The target, Cx9C motif-containing protein 4 (mitochondrial) from Yarrowia lipolytica: MAEEEIDYNSQPCHAYACRIQDCLQRSGYNESKCTKLIDELYECCAKFYMSKGEDARSTSCPKPNLLKLKIQQRESKDVDAVLLEFAKK

The starting antibody Fv: VH: QVQLVQSGAEVKKPGASVKVSCKASGYTFTRYNIHWVRQAPGQGLEWMGYIDPEDGETKYAQNFQDRVTMTRDTSISTAYMELSRLRSDDTAVYYCARQRRSDTLDIFSYWGQGTTVTVSS VL: DIVMSQSPSSLSASVGDRVTITCKSSQSLLDDDFGVNDLAWYQQKPGKSPKLLIYWGSFLYSGVPDRFSGSGSGTDFTLTISSLQPEDFATYYCQQNYSGYTFGQGTKLEIK

Modelled complex:
């Protein structure tokens, strides 16, 4: 059986990952200058796992345990309560 | 704690303008949009528009497009809504509400206490 | 222009009753990419600002009692209170955020 080609445009949260890559390229890969866009990806990926289940996968999203760790490492004042609750599970 | 504190009640005559303030605290002001929603006495909730505090971009409901101006002052974490050419049916409680600037989590989880604006001759 | 219609406009119920409130949109609120609906439910008590109860059609917001639940999909949605408590007497609003922001006209829940 032939391996299917991945359509990255159809992957959940792909557009958010693209915005981060563009920002990283412009900033010389300085993540601290791209924090807002990274937070937007984390929100999209959390919605993906909350709606589709934590066994679901997207090429644009960290696996659930890594995503939860990344959310927990953010300043709590800038993380929505929905995301904080997701990360505690 | 996230808190939105609005300015006090206003009494205005028809044809005047009113400017309501919404001071935010407990979060990074520029990370979230501020929406304005009003409620006439005994009536439901009516969305008026929002401002993105980061760049000052606004979107207004069509019914208010020609009379409303939303602004902000990031140095004091405060959003403003000004409604001009007031009429008696603009009498309402005006709320500010915080909303994430992402279309993935588009909820109004934090609201100001409301500002009563009365328009009477 | 999405129109939101709630029913009933008001109802009376007793503590301990199961209460249902319905909301109908003029077009589908289903987000096909995620399989959730862009619909929220709010509670408002007299003289107070609205309080979020339910988002994405059926997700319970943090700190909201689990006697509240949301169901339905597409155009037809229901808020259910499984065992009414004294503090639940309020006006309830549905709200779409699929295209713009539109509230239903509200449902007033009164003590019988």
């Amino acid at each position: 059986m032939a391996e299917e080609e991945i359509d990255y445009n159809s992957q959940p949260c792909h557009a958010y990952a693209c915005r981060i890559q563009d920002c990283l390229q412009r900033s010389g890969y300085n993540e601290s200058k791209c924090t807002k866009l990274i937070d937007e990806l984390y929100e999209c990926c959390a919605k993906f796992y909350m709606s589709k289940g934590e066994d679901a996968r997207s090429t644009s999203c960290p696996k659930p345990n890594l995503l939860k760790l990344k959310i927990q490492q953010r300043e709590s004042k800038d993380v929505d309560a929905v995301l904080l609750e997701f990360a505690k599970k | 704690q996230v808190q939105l504190v609005q300015s006090g009640a206003e009494v205005k005559k028809p044809g005047a303008s009113v400017k309501v303030s919404c001071k935010a605290s407990g979060y990074t002001f520029t990370r979230y949009n501020i929406h304005w929603v009003r409620q006439a006495p005994g009536q439901g909730l009516e969305w008026m528009g929002y401002i993105d505090p980061e760049d000052g971009e606004t979107k207004y409901a069509q019914n208010f497009q020609d009379r409303v101006t939303m602004t902000r002052d990031t140095s004091i974490s405060t959003a403003y809504m000004e409604l001009s050419r007031l009429r008696s049916d603009d009498t309402a409680v005006y709320y500010c509400a915080r909303q994430r600037r992402s279309d993935t989590l588009d909820i109004f989880s934090y609201w100001g206490q409301g500002t009563t604006v009365t328009v009477s001759s | 222009d999405i129109v939101m219609s709630q029913s009933p406009s008001s109802l009376s119920a007793s503590v301990g009753d199961r209460v249902t409130i319905t909301c109908k949109s003029s077009q589908s609120l289903l987000d096909d990419d995620f399989g959730v609906n862009d619909l929220a439910w709010y509670q408002q008590k007299p003289g107070k600002s609205p309080k979020l109860l339910i988002y994405w059609g059926s997700f319970l917001y943090s700190g909201v009692p689990d006697r509240f639940s949301g169901s339905g999909s597409g155009t037809d949605f229901t808020l259910t209170i499984s065992s009414l408590q004294p503090e639940d007497f309020a006006t309830y609003y549905c709200q779409q955020n699929y295209s713009g922001y539109t509230f239903g006209q509200g449902t007033k829940l009164e003590i019988k």

The site was a largely helical surface of the target, where charged K36, D39, E43 and K47 lay alongside Y16, C44, F48 and M50, together with a stretch from K77 to E85. The binder met it with salt bridges, the VH CDR-H3 loop and a group of VL aromatic rings. Binder residues carry the label VH or VL, unlabelled residues belong to the target, and numbering is sequential along each chain. All structures and outcomes here were predicted by computation, and none was measured in an experiment.

Each variant was compared with the baseline, the best design up to that point. The first was VH L105F, at a CDR-H3 leucine that rested against target D80 and V82. It was predicted to leave the complex about as stable as before, and was not kept. The phenylalanine reached E43, M50, V82 and L83 but gave up D80, so a wider reach apparently brought no net benefit.

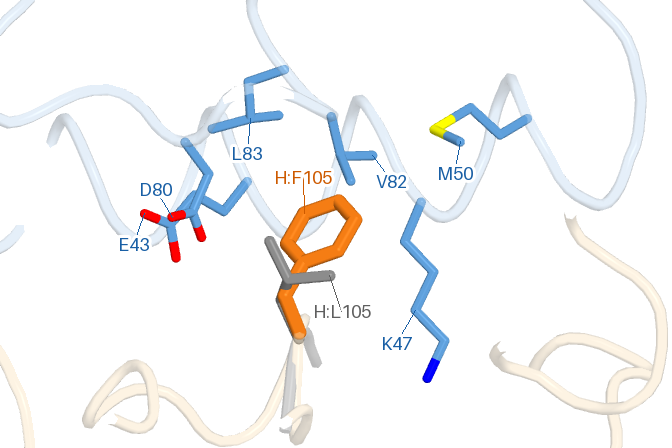
VH L105F is shown near target E43, M50, D80, V82 and L83, with the old side chain gray, the new one orange and target residues blue. Throughout, dashed lines are the polar contacts of just the one model drawn; the text follows the consensus of the predictions, so the two can differ.

Next came VH T104L+L105F+I107F, all in CDR-H3. The threonine had touched target Y16 and C44, the leucine had touched D80 and V82, and the isoleucine had only grazed that pair. The combination improved predicted binding and became the baseline. VH L104 lay against Y16, E43, C44 and K47, with a backbone hydrogen bond to K47. VH F105 met E43, K47, V82 and L83, and VH F107 settled on V82. Fuller nonpolar packing probably helped, though no single edit could be credited.

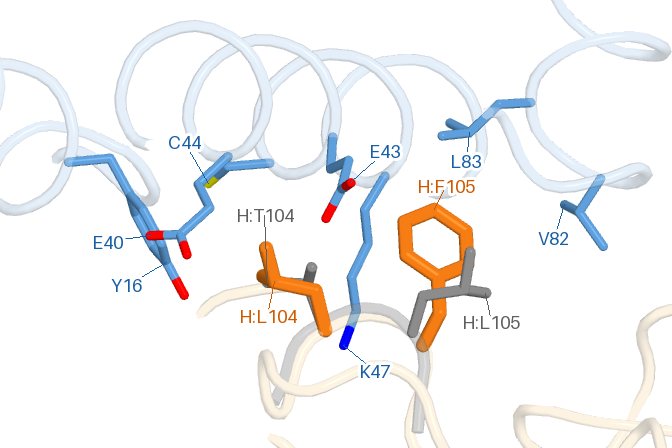
VH T104L and VH L105F are shown with target Y16, E43, C44, K47, V82 and L83.

VL F34M replaced a CDR-L1 ring that contacted target P12, C44, K47 and F48, while its backbone hydrogen-bonded to S51. The prediction was unfavorable, and the baseline stood. Methionine retained K47, F48 and the backbone bond but lost P12 and C44, suggesting that a flexible chain covered this patch less well than a flat ring.

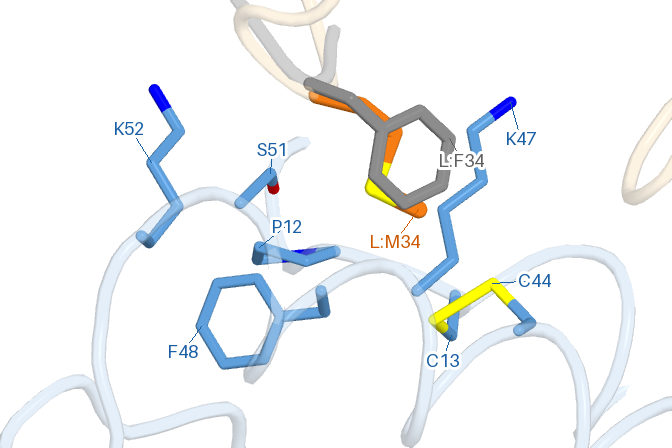
VL F34M is shown with target P12, C44, K47, F48 and S51.

VH Y27K changed a CDR-H1 tyrosine that only brushed target K77 and D78. Modelled stability was essentially unchanged, and the edit was set aside. The lysine's backbone hydrogen-bonded to D78, but its charge formed no salt bridge, which may explain the lack of benefit.

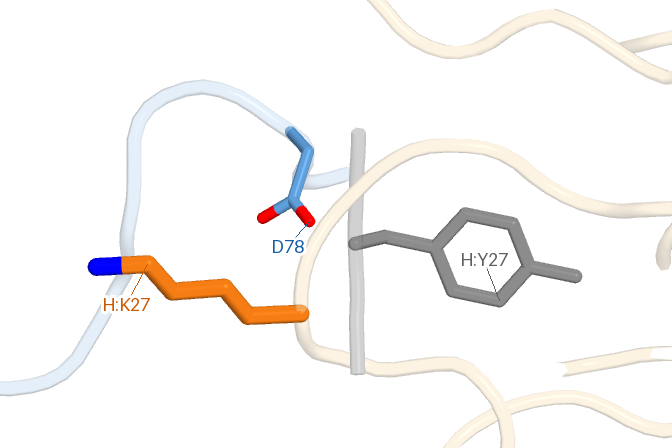
VH Y27K is shown beside target D78, with the old binder laid onto the new pose.

VL S62G removed a CDR-L2 side chain in faint contact with target E85. It tended to leave predicted binding alone, and serine stayed. Glycine made no lasting contact, so there had probably been little to lose.

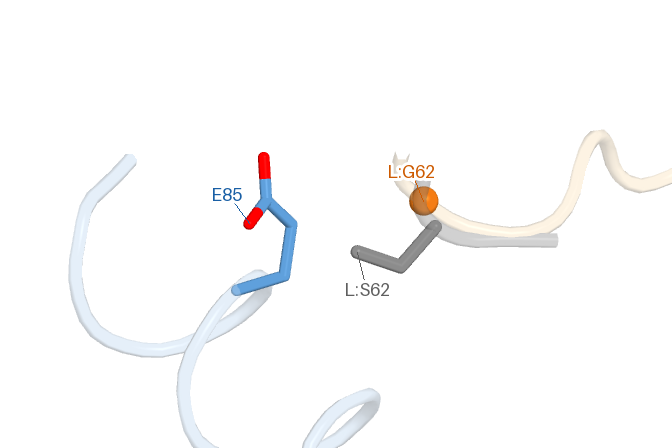
VL S62G is shown with target E85.

VH F108L + VL F34V + VL N37Y changed the ring lying on target P12, C44, K47 and F48, along with a CDR-H3 phenylalanine and a CDR-L1 asparagine that had no stable target contacts. The computed effect was strongly unfavorable, and all three edits were dropped. VL V34 lost P12 and C44, as methionine had, while VH L108 and VL Y37 remained out of steady contact. The lost packing plausibly contributed, but the other edits might also have disturbed the loops.

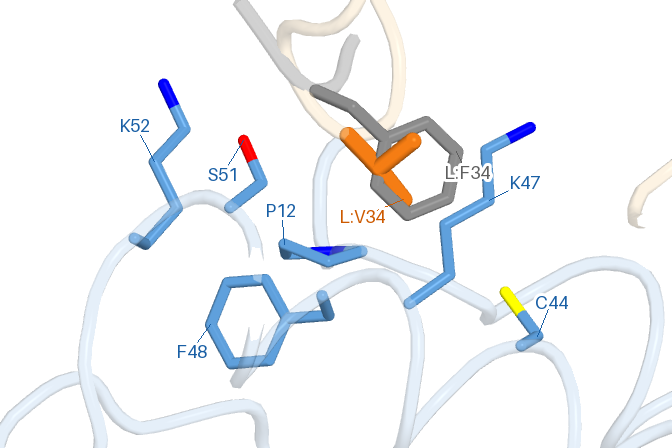
VL F34V is shown with target P12, C44, K47, F48 and S51.

VL F34Y added just a hydroxyl to that same ring on target P12, C44, K47 and F48. It was predicted to destabilize the complex and was not kept. Tyrosine preserved the backbone bond to S51 and the packing on K47 and F48, yet it too lost P12 and C44. An aromatic ring alone seemed insufficient, perhaps because the patch had no room for a polar tip.

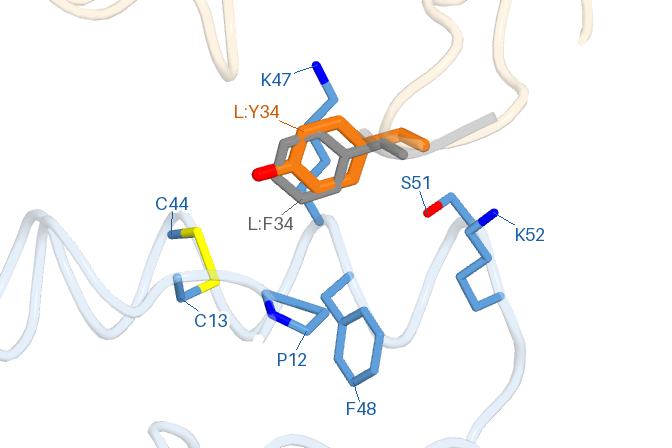
VL F34Y is shown with target P12, C44, K47, F48 and S51.

VH D106N neutralized a CDR-H3 aspartate that had no persistent contact with the target. Predicted binding improved, and the edit joined the baseline. Asparagine made no steady contact either, but elsewhere VH Y32 gained a hydrogen bond to D80, VH R31 a salt bridge to E75, and VH V2 packing on V79. Direct contacts did not explain the gain. Removing a negative charge may have eased the approach to an acid-rich site or shifted the loop.

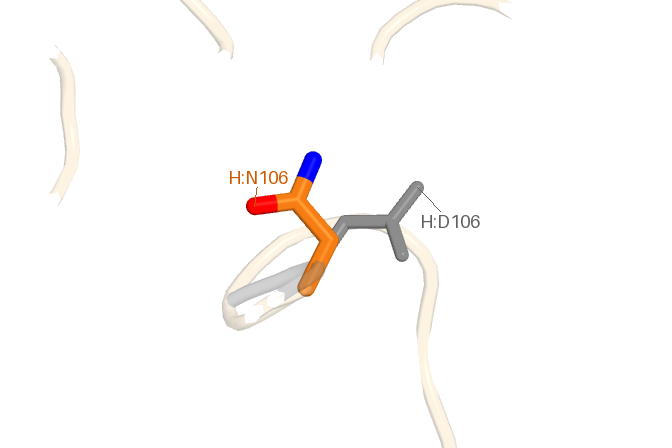
VH D106N is shown with no target residue close enough to be drawn.

VL Y61I replaced a CDR-L2 tyrosine resting on target A81 and V82. It had no clear predicted effect, and the baseline was retained. Isoleucine only skimmed V82, while neighboring VL S62 gained packing on E85, possibly in compensation.

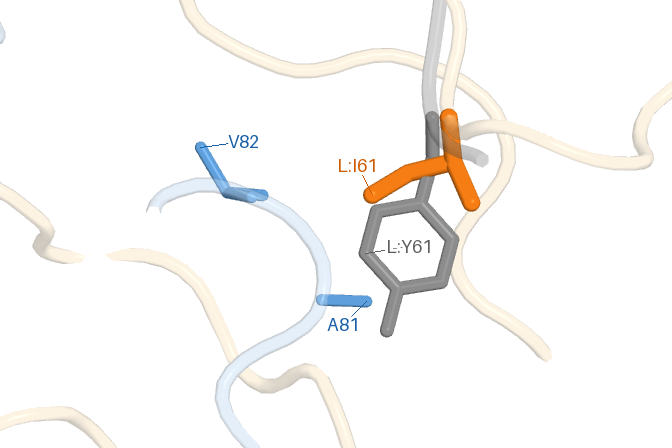
VL Y61I is shown with target A81 and V82.

VL S62H enlarged the serine at the fringe of target A81 and E85. The modelled complex was about equally stable, so the edit was left out. Histidine leaned on A81, but with glycine also tolerated, this position seemed to carry little of the interface.

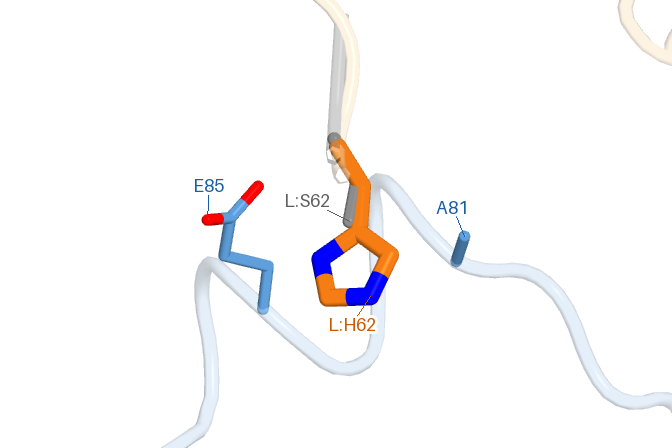
VL S62H is shown with target A81 and E85.

VH L104K put a charge where leucine contacted target Y16, E43, C44 and K47. Predicted binding hardly moved, and leucine stayed. Lysine still lay against Y16, C44 and K47, although the E43 packing and the backbone bond to K47 were gone. Its long hydrocarbon stem probably stood in for leucine.

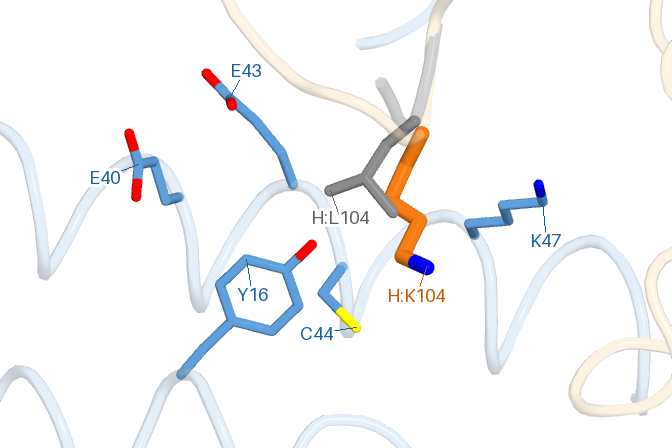
VH L104K is shown with target Y16, E40, E43, C44 and K47.

VL D31Y+V36N+W56Y altered the surroundings of target K47. In CDR-L1, the aspartate had formed a salt bridge with it, and the valine had lightly touched it and S51. The CDR-L2 tryptophan had covered K47 and M50. The prediction was strongly unfavorable, and the variant was discarded. It could not be placed on the target with confidence, so its contacts were unknown, and loss of the salt bridge was only one plausible cause.

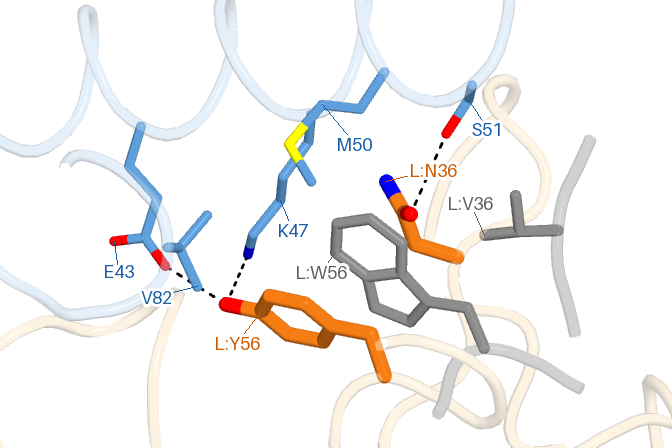
VL W56Y and VL V36N are shown with target E43, K47, M50, S51 and V82.

VH L104N exchanged the leucine on target Y16, E43, C44 and K47 for a small amide. Computed stability stayed about level, and the baseline held. Asparagine hydrogen-bonded to Y16 and K47 and still pressed against K47. Polar bonds apparently made up for lost packing, so this position accepted quite different chemistries.

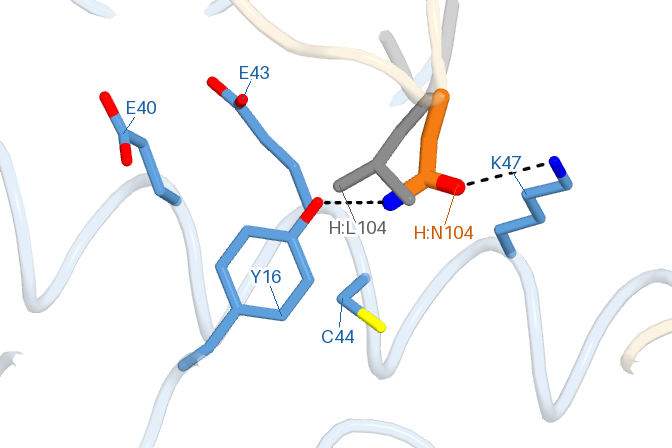
VH L104N is shown with target Y16, E40, E43, C44 and K47.

VL W56Y alone shrank the ring that covered target K47 and M50. It left predicted binding much as it was, and tryptophan stayed. Tyrosine held on to K47 but lost M50. This tolerance suggested that the large drop with VL D31Y+V36N+W56Y came from one or both CDR-L1 edits, or from the combination.

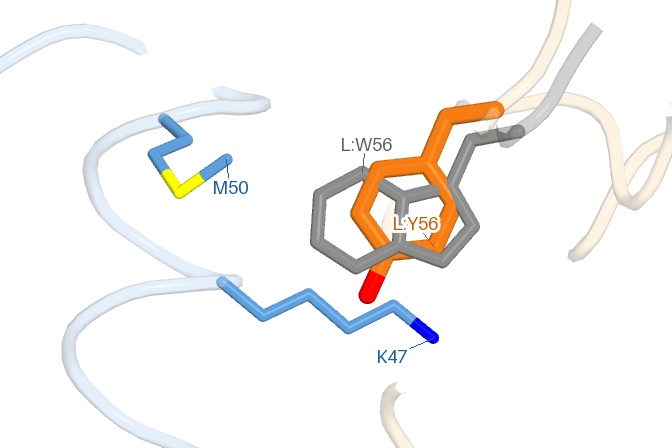
VL W56Y is shown with target K47 and M50.

VH F105L restored the starting leucine where phenylalanine touched target E43, K47, V82 and L83. The prediction was slightly favorable, and this became the baseline. Leucine contacted E43, D80 and V82, while VH T28 gained hydrogen bonds to K77 and lost its backbone bond to D78. Since the opposite swap had been neutral in the starting design, the small preference probably depended on the edited loop around it.

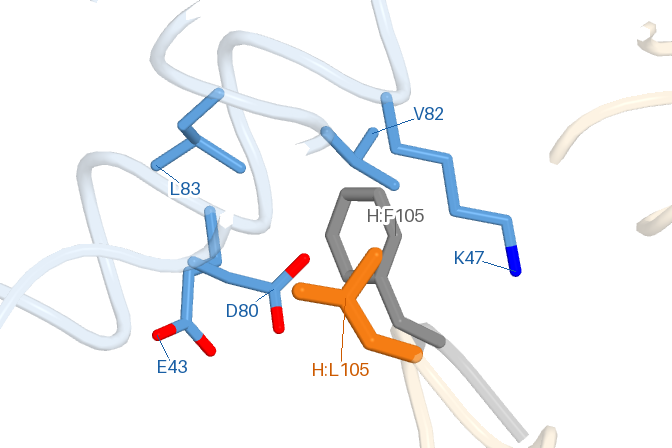
VH F105L is shown with target E43, K47, D80, V82 and L83.

VL Y55L changed a framework tyrosine that spanned target M50 and V82. It was predicted to destabilize the complex and was rejected. Leucine lost M50 and scarcely reached V82, and VH L105 also lost its packing on E43 and V82. The ring may therefore have both covered the target and supported CDR-H3.

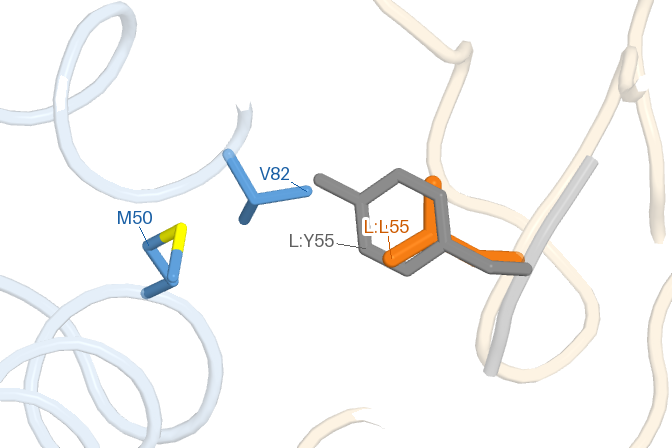
VL Y55L is shown with target M50 and V82.

VH G26Y added a ring at a CDR-H1 glycine in marginal contact with target K77. Predicted binding was about the same, and glycine stayed. Tyrosine likewise only grazed K77, suggesting that the extra bulk lay outside the interface.

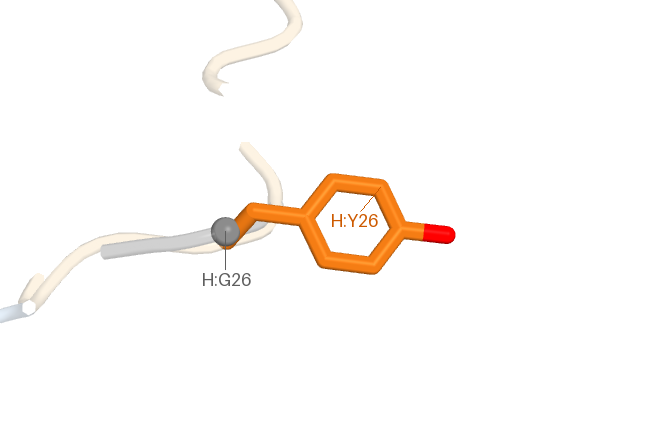
VH G26Y is shown with no target residue near enough to be drawn.

The best design overall carried VH T104L+D106N+I107F and an unchanged VL. Its predicted binding was far better than that of the start, and its interface was modelled with confidence.

Its sequence: VH: QVQLVQSGAEVKKPGASVKVSCKASGYTFTRYNIHWVRQAPGQGLEWMGYIDPEDGETKYAQNFQDRVTMTRDTSISTAYMELSRLRSDDTAVYYCARQRRSDLLNFFSYWGQGTTVTVSS VL: DIVMSQSPSSLSASVGDRVTITCKSSQSLLDDDFGVNDLAWYQQKPGKSPKLLIYWGSFLYSGVPDRFSGSGSGTDFTLTISSLQPEDFATYYCQQNYSGYTFGQGTKLEIK

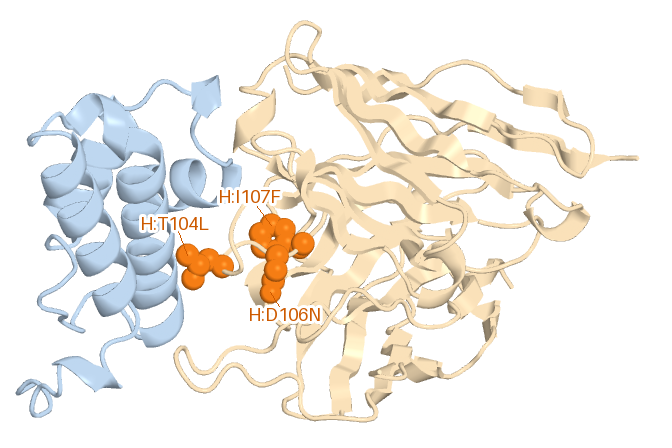
The whole final complex is shown with the target pale blue, the binder pale orange and the side chains that differ from the start as orange spheres.

Against this target, the predictions favored nonpolar packing bordered by complementary charges. The clearest preferences were for phenylalanine at VL 34, covering target P12, C44, K47 and F48, and for tyrosine over leucine at VL 55, spanning M50 and V82. The favored design also paired VL D31 with K47, VH R100 with E43, VH R31 with D39 and VH E54 with K36, although none of these salt bridges was tested alone.

In CDR-H3, the predictions favored neutral asparagine over aspartate at VH 106 and, slightly, leucine over phenylalanine at VH 105. VH L104 and VH F107 entered together, the former facing Y16 and K47 and the latter V82, but VH 104 accepted lysine or asparagine about equally well. The single edits tried at VH 26 and 27 and at VL 56, 61 and 62 made little difference. The changes to avoid, by these predictions, were replacing VL F34 even with tyrosine, trading the VL Y55 ring for leucine, and altering several VL partners of target K47 at once.